# Substitutions in a minibinder against a bacterial TrmH family RNA methyltransferase

The binder covered a surface of the bacterial TrmH family RNA methyltransferase built mostly from loops, where arginines, hydrophobic side chains and exposed backbone lay close together. All structures and changes in binding were computed, not measured.

Target sequence: MRPWPTENPPLIGIIDNIRSLHNVGAIFRSADGAGFGGLILCGITAQPPRAEIRKSALGAEDFVPWRYEKNTADAIKSSREAGYKIVALECNSSSKPLAEFMPGEKTALVTGNEFYGLNDEILQLCDEVRDLPMRGEKVSLNVSVAFGIAAYELAKHFDNK

Starting binder, 63 residues: NRSRSRFSGMSDEEREELIDILYKILDILYKLLSKYGPNSPISKYLKRMIKQVEKMLLELKSQ

On binder helix 1, Glu16 and Asp20 formed salt bridges with target Arg50, and Asp27 with target Arg19. Binder Tyr23 hydrogen-bonded to the backbone of target Ile44 and Ala46, while binder Tyr30 and Leu33 lay against target Phe115. On helix 2, Glu54, Leu58 and Lys61 gathered around target Ile44.

Each candidate was made from, and compared with, the working design, meaning the best binder so far. All substitutions were in the binder.

## Candidate 1: Glu16Gln/Leu33Phe/Leu58Lys

The Glu16Gln/Leu33Phe/Leu58Lys mutant looked like a large step backward in predicted binding. No reliable pose emerged. Removing a charge facing target Arg50, enlarging the residue at target Phe115 or putting lysine against target Ile44 could each have contributed.

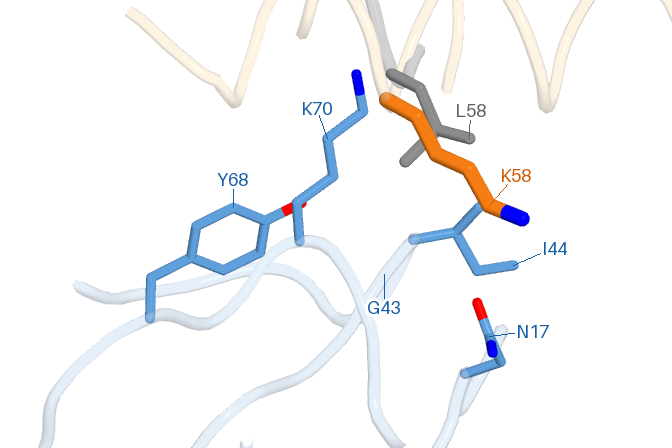
Leu58Lys, with the old side chain gray, the new one orange, and target residues including Gly43, Ile44 and Lys70 blue. Throughout, dashed lines are the polar contacts of just the one model drawn; the discussion ignores those that don't recur across predictions.

## Candidate 2: Asp27Trp/Tyr30Gln/Lys61Glu

For Asp27Trp/Tyr30Gln/Lys61Glu, the predicted consequence for complex formation was a large loss. The binder could not be placed with confidence. It had given up the acid paired with target Arg19 and the ring on target Phe115, and reversed a charge near target Thr45, so no single cause stood out.

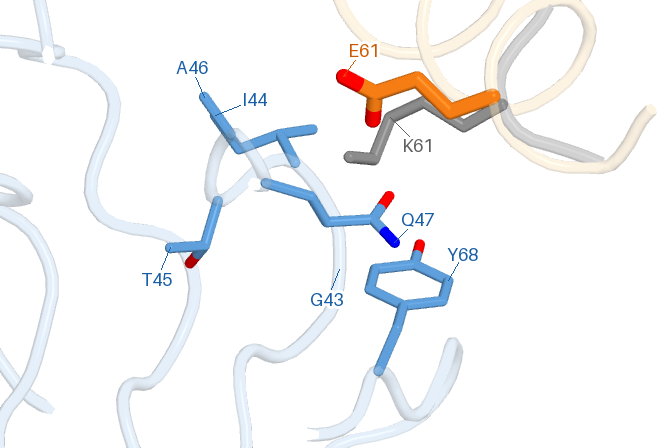
Lys61Glu, laid onto the earlier design's pose, with target Gly43 through Gln47 and Tyr68.

## Candidate 3: Asp20Gln

In the Asp20Gln variant, predicted recognition of the target was poorer. Aspartate on helix 1 had formed a salt bridge with target Arg50, whereas glutamine only grazed it, and binder Ile19 also lost contact with that arginine. A neutral amide apparently could not replace the charge.

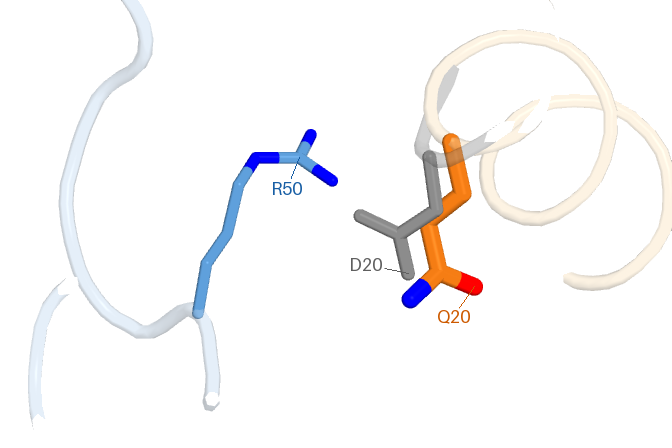
Asp20Gln beside target Arg50.

## Candidate 4: Tyr30Arg

With Tyr30Arg made, the binder was expected to bind the target worse. The new helix 1 arginine still touched target Arg19 but left target Phe115, as did binder Leu33. The salt bridge to Arg19 passed from binder Asp27 to Glu54. Uncovering the phenylalanine and bringing like charges together were both plausible costs.

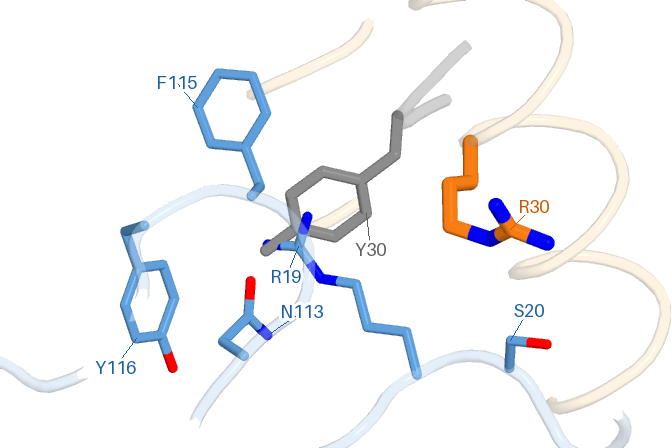
Tyr30Arg with target Arg19, Phe115 and Tyr116.

## Candidate 5: Asn39Asp/Glu54Met/Lys61Asn

Carrying Asn39Asp/Glu54Met/Lys61Asn, the binder was predicted to bind about as before. On helix 2, Asn61 gave up lysine's packing against target Ile44 and added a hydrogen bond to the target Gly43 backbone. Binder Met54 stayed on Ile44, joined by Leu57, while loop residue 39 had no lasting contact. Gains and losses may have cancelled, and the set was not kept.

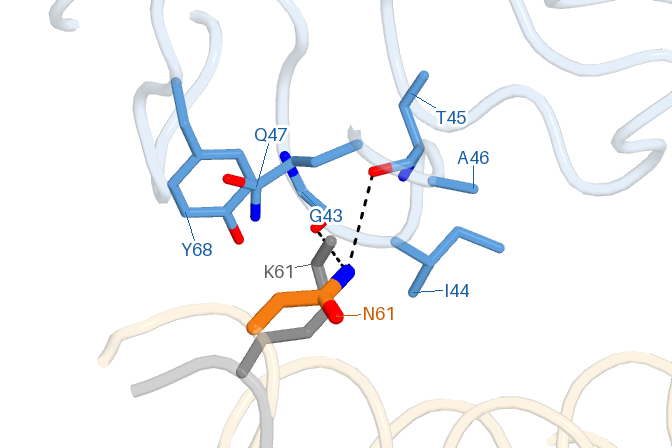
Lys61Asn with target Gly43, Thr45, Gln47 and Tyr68.

## Candidate 6: Pro41Lys

After Pro41Lys, the modelled complex stayed about as strong as before. Neither side chain at this helix 2 position made steady contact with the target, and the substitution was set aside.

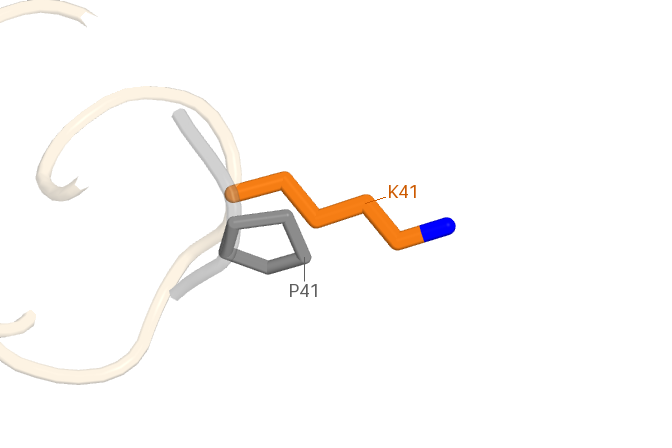
Pro41Lys, with no target residue close enough to draw.

## Candidate 7: Lys44Arg

The Lys44Arg mutant looked like a wash in the predictions. This helix 2 exchange preserved the charge at a position that did not engage the target, and it was not adopted.

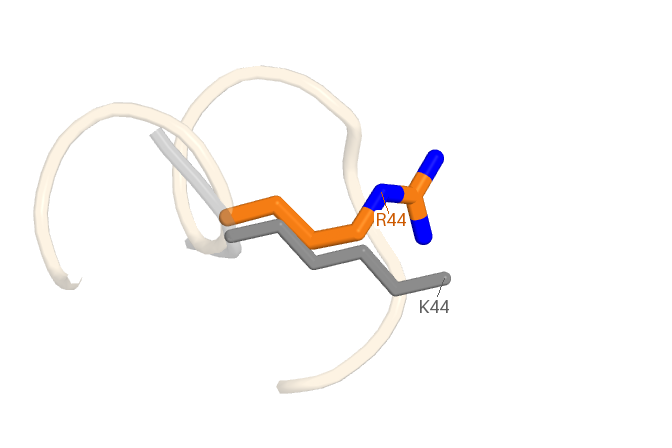
Lys44Arg, with no target residue in drawing range.

## Candidate 8: Glu16Tyr/Glu54Trp/Lys61Leu

The computed effect of Glu16Tyr/Glu54Trp/Lys61Leu on complex formation was a loss. Binder Tyr16 rested on target Arg50 without a salt bridge, and binder Leu61 lacked lysine's hydrogen bond to the target Thr45 backbone. Binder Trp54 spread across target Asn17, Ile44 and Tyr116, but the wider packing seemingly could not repay the lost polar contacts.

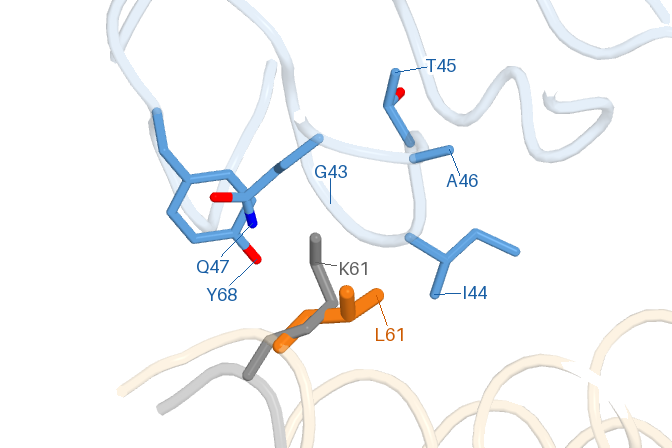
Lys61Leu with target Ile44, Thr45, Gln47 and Tyr68.

## Candidate 9: Tyr23Asp/Tyr30Phe/Ser34Gln

In the Tyr23Asp/Tyr30Phe/Ser34Gln variant, modelled recognition was poorer. On helix 1, Asp23 gained a salt bridge to target Arg50 but lost tyrosine's hydrogen bonds to the target backbone and its packing against target Leu21 and Ile44. Binder Phe30 and Gln34 both lay on target Phe115. Position 23 was the likeliest cause, though it was not isolated here.

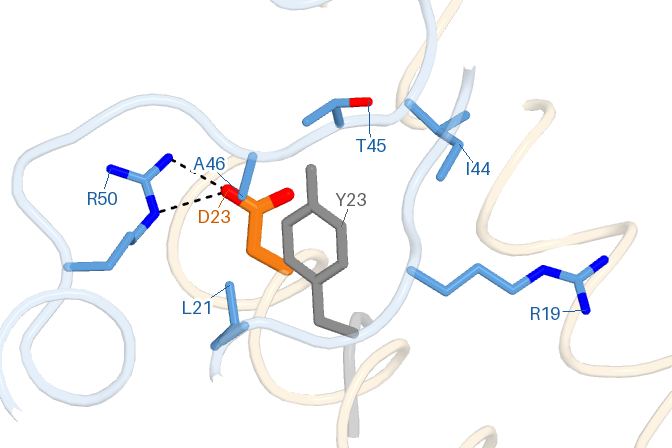
Tyr23Asp with target Leu21, Ile44, Ala46 and Arg50.

## Candidate 10: Leu26Glu

Once Leu26Glu was made, the binder was expected to bind worse. Like leucine, the helix 1 glutamate leaned on target Arg19, but it formed no salt bridge despite the opposite charge. The contacts did not clearly explain the decline; partly burying an unpaired acid was one possibility.

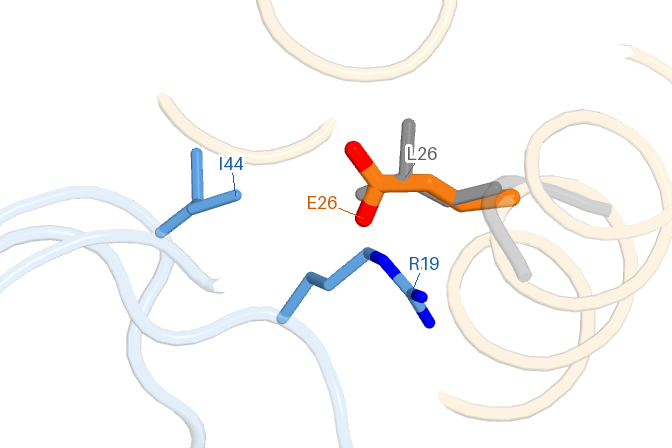
Leu26Glu with target Arg19 and Ile44.

## Candidate 11: Arg2Asn/Leu58Thr/Lys61Asn

Bearing Arg2Asn/Leu58Thr/Lys61Asn, the binder was predicted to bind the target more readily. On helix 2, Asn61 hydrogen-bonded to the backbone of target Gly43 and Thr45, a role suited to a short amide. Binder Thr58 met target Lys70, where leucine had covered target Gly43 and Ile44, and binder Leu57 now reached Ile44. Loop residue 2 made no steady contact.

Lys61Asn had also appeared in the neutral candidate 5, so it could not take sole credit. All three substitutions entered the working design.

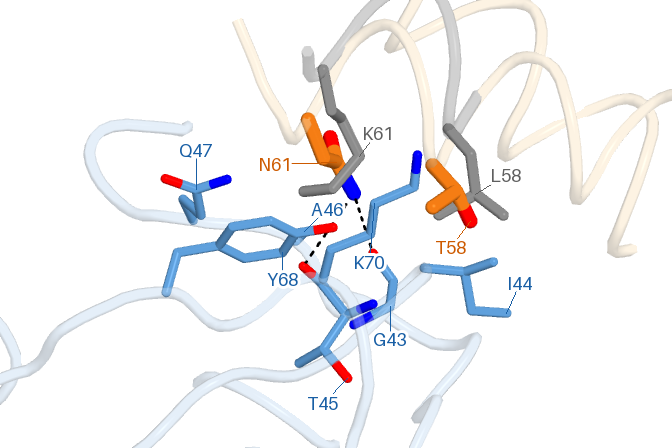
Lys61Asn and Leu58Thr with target Gly43 through Gln47, Tyr68 and Lys70.

## Candidate 12: Tyr23Lys/Tyr30Leu/Ser34Gly

Owing to Tyr23Lys/Tyr30Leu/Ser34Gly, the predicted complex weakened greatly. There was no trustworthy pose to inspect. Helix 1 had lost the rings facing target Leu21 and Phe115, and glycine may also have loosened the helix itself.

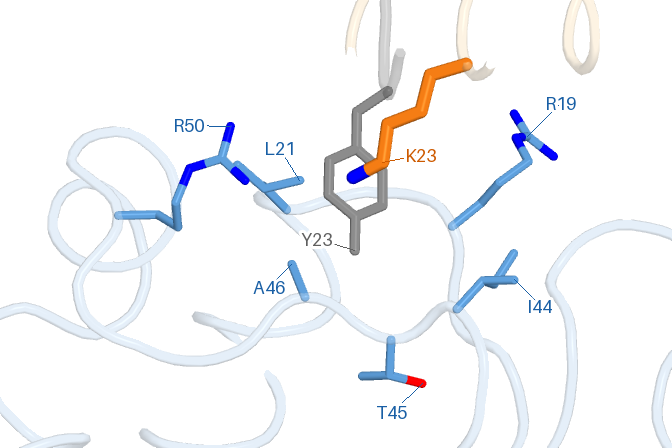
Tyr23Lys with target Arg19, Leu21, Ile44, Ala46 and Arg50.

## Candidate 13: Leu26Tyr/Tyr30Asp/Thr58Trp

The Leu26Tyr/Tyr30Asp/Thr58Trp mutant looked like a major setback for predicted binding. Binder Tyr26 on helix 1 and Trp58 on helix 2 both reached target Ile44, while binder Tyr23 lost its packing there. Binder Asp30 took over from Asp27 in the salt bridge with target Arg19. The new contacts may have displaced more useful ones.

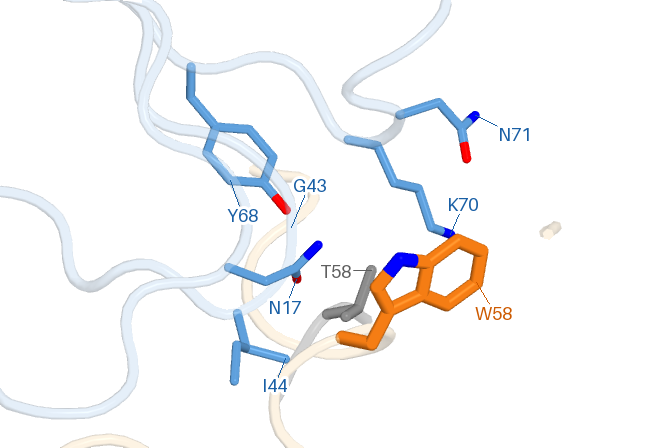
Thr58Trp with target Gly43, Ile44, Tyr68 and Lys70.

## Candidate 14: Glu16Gln/Asp20Leu/Tyr23Leu

For Glu16Gln/Asp20Leu/Tyr23Leu, the computed result was a large loss in complex formation. Helix 1 no longer formed salt bridges with target Arg50: Gln16 only brushed it, and Leu20 lay against target Glu52. Binder Leu23 touched target Arg19 but had no hydroxyl to offer the target backbone. These polar losses probably compounded one another.

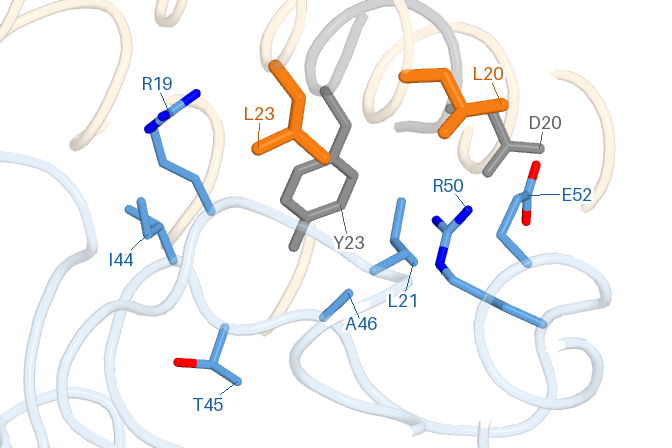
Tyr23Leu and Asp20Leu with target Arg19, Ile44, Ala46, Arg50 and Glu52.

## Candidate 15: Gln52Lys

In the Gln52Lys variant, predicted recognition was essentially unchanged. This helix 2 position had no persistent target contact before or after, and the working design kept glutamine.

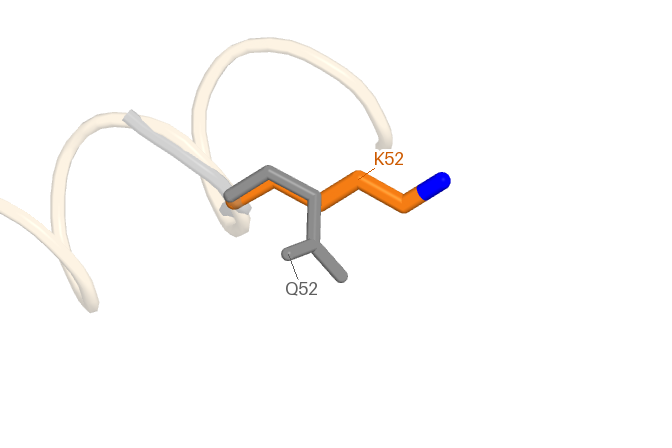
Gln52Lys, with no target residue near enough to show.

## Candidate 16: Glu54Met

With Glu54Met made, the binder was expected to bind the target better. Glutamate on helix 2 had touched target Ile44, and methionine extended that contact to target Asn17 and Tyr116. A flexible, uncharged side chain probably suited this largely nonpolar patch. Helix 1 also adjusted, with Tyr23 replacing Leu26 and Tyr30 against target Arg19.

The substitution joined the working design. It had brought no net gain as part of candidate 5, suggesting that the accompanying residues mattered.

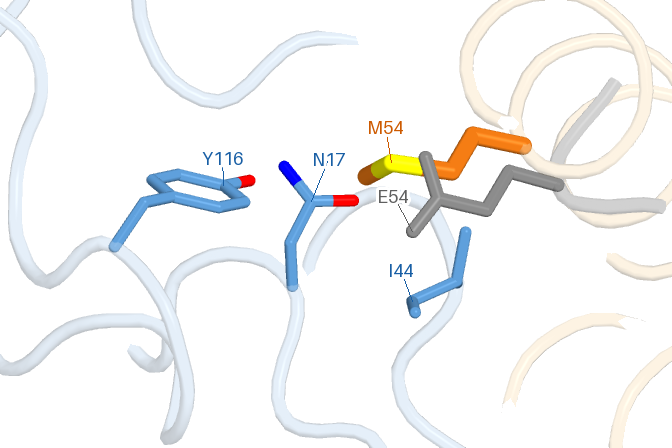
Glu54Met with target Asn17, Ile44 and Tyr116.

## Candidate 17: Asn61Leu

Carrying Asn61Leu, the binder was predicted to bind far less readily. The helix 2 leucine lay against target Ile44 and Tyr68, and its main chain still bonded to target Gln47. However, asparagine's hydrogen bonds to the backbone of target Gly43, Ile44 and Thr45 vanished, as did the bond from binder Tyr23 to target Ala46. Since the two side chains are similar in size, the amide was probably what mattered.

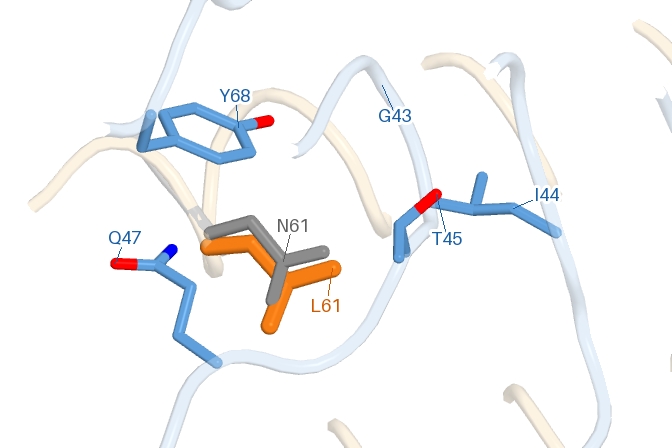
Asn61Leu with target Gly43, Ile44, Thr45, Gln47 and Tyr68.

## Candidate 18: Tyr30Phe

Following Tyr30Phe, the modelled complex held about as well as before. The helix 1 ring remained on target Phe115 and also reached target Tyr116, while binder Leu33 regained contact with Phe115. The hydroxyl appeared dispensable here, but the substitution was not carried forward.

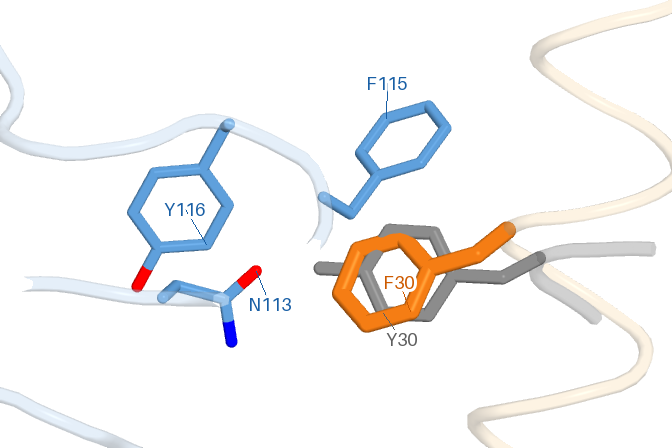
Tyr30Phe with target Asn113, Phe115 and Tyr116.

## Candidate 19: Tyr23Val

The Tyr23Val mutant looked like a long step backward in predicted binding. Valine on helix 1 kept contact with target Arg19 but lost target Leu21 and the hydrogen bonds to the backbone of target Ile44 and Ala46. This isolated change suggested that the site needed tyrosine's reach and polar tip.

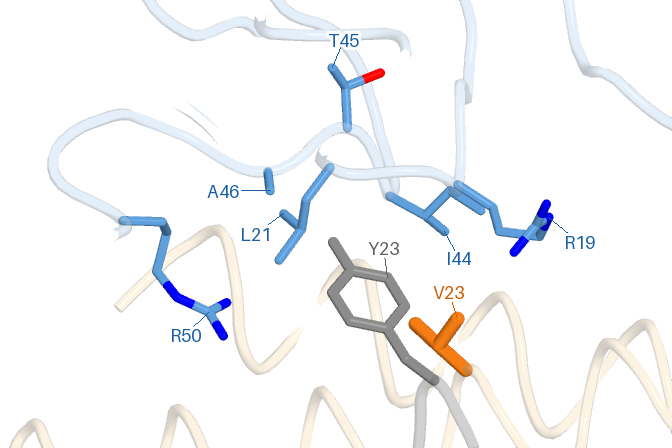
Tyr23Val with target Arg19, Leu21, Ile44 and Ala46.

## The final design

The best design overall was candidate 16, carrying Arg2Asn/Glu54Met/Leu58Thr/Lys61Asn. Its predicted binding was far better than that of the starting binder, and its interface was modelled with confidence.

Final sequence: NNSRSRFSGMSDEEREELIDILYKILDILYKLLSKYGPNSPISKYLKRMIKQVMKMLTELNSQ

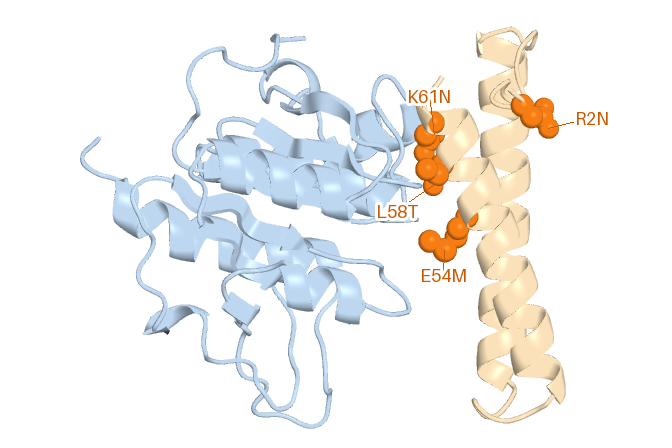
The whole final complex, with the target pale blue, the binder pale orange and side chains that differ from the start as orange spheres.

## What this target wants from a binder

The predictions favored hydrogen bonds to the exposed backbone of the target loop from Gly43 to Ala46, supplied by binder Tyr23 and Asn61. Around these, they favored binder acids facing target arginines: Glu16 and Asp20 at Arg50, and Asp27 at Arg19. Of these acids, only Asp20 was tested alone.

For packing, the predictions favored methionine over glutamate at binder position 54, against target Asn17, Ile44 and Tyr116, and either tyrosine or phenylalanine at binder position 30, against target Phe115. Binder Leu57 and Thr58 completed the interface, although the separate contribution of Thr58 was never established.

The predictions argued against aliphatic replacements at binder positions 23 and 61, a neutral residue at 20, glutamate at 26 and arginine at 30. Candidates that added bulky rings around target Ile44 also fared worse, though always alongside other changes. Substitutions at binder positions 41, 44 and 52, which lacked steady target contacts, made little predicted difference.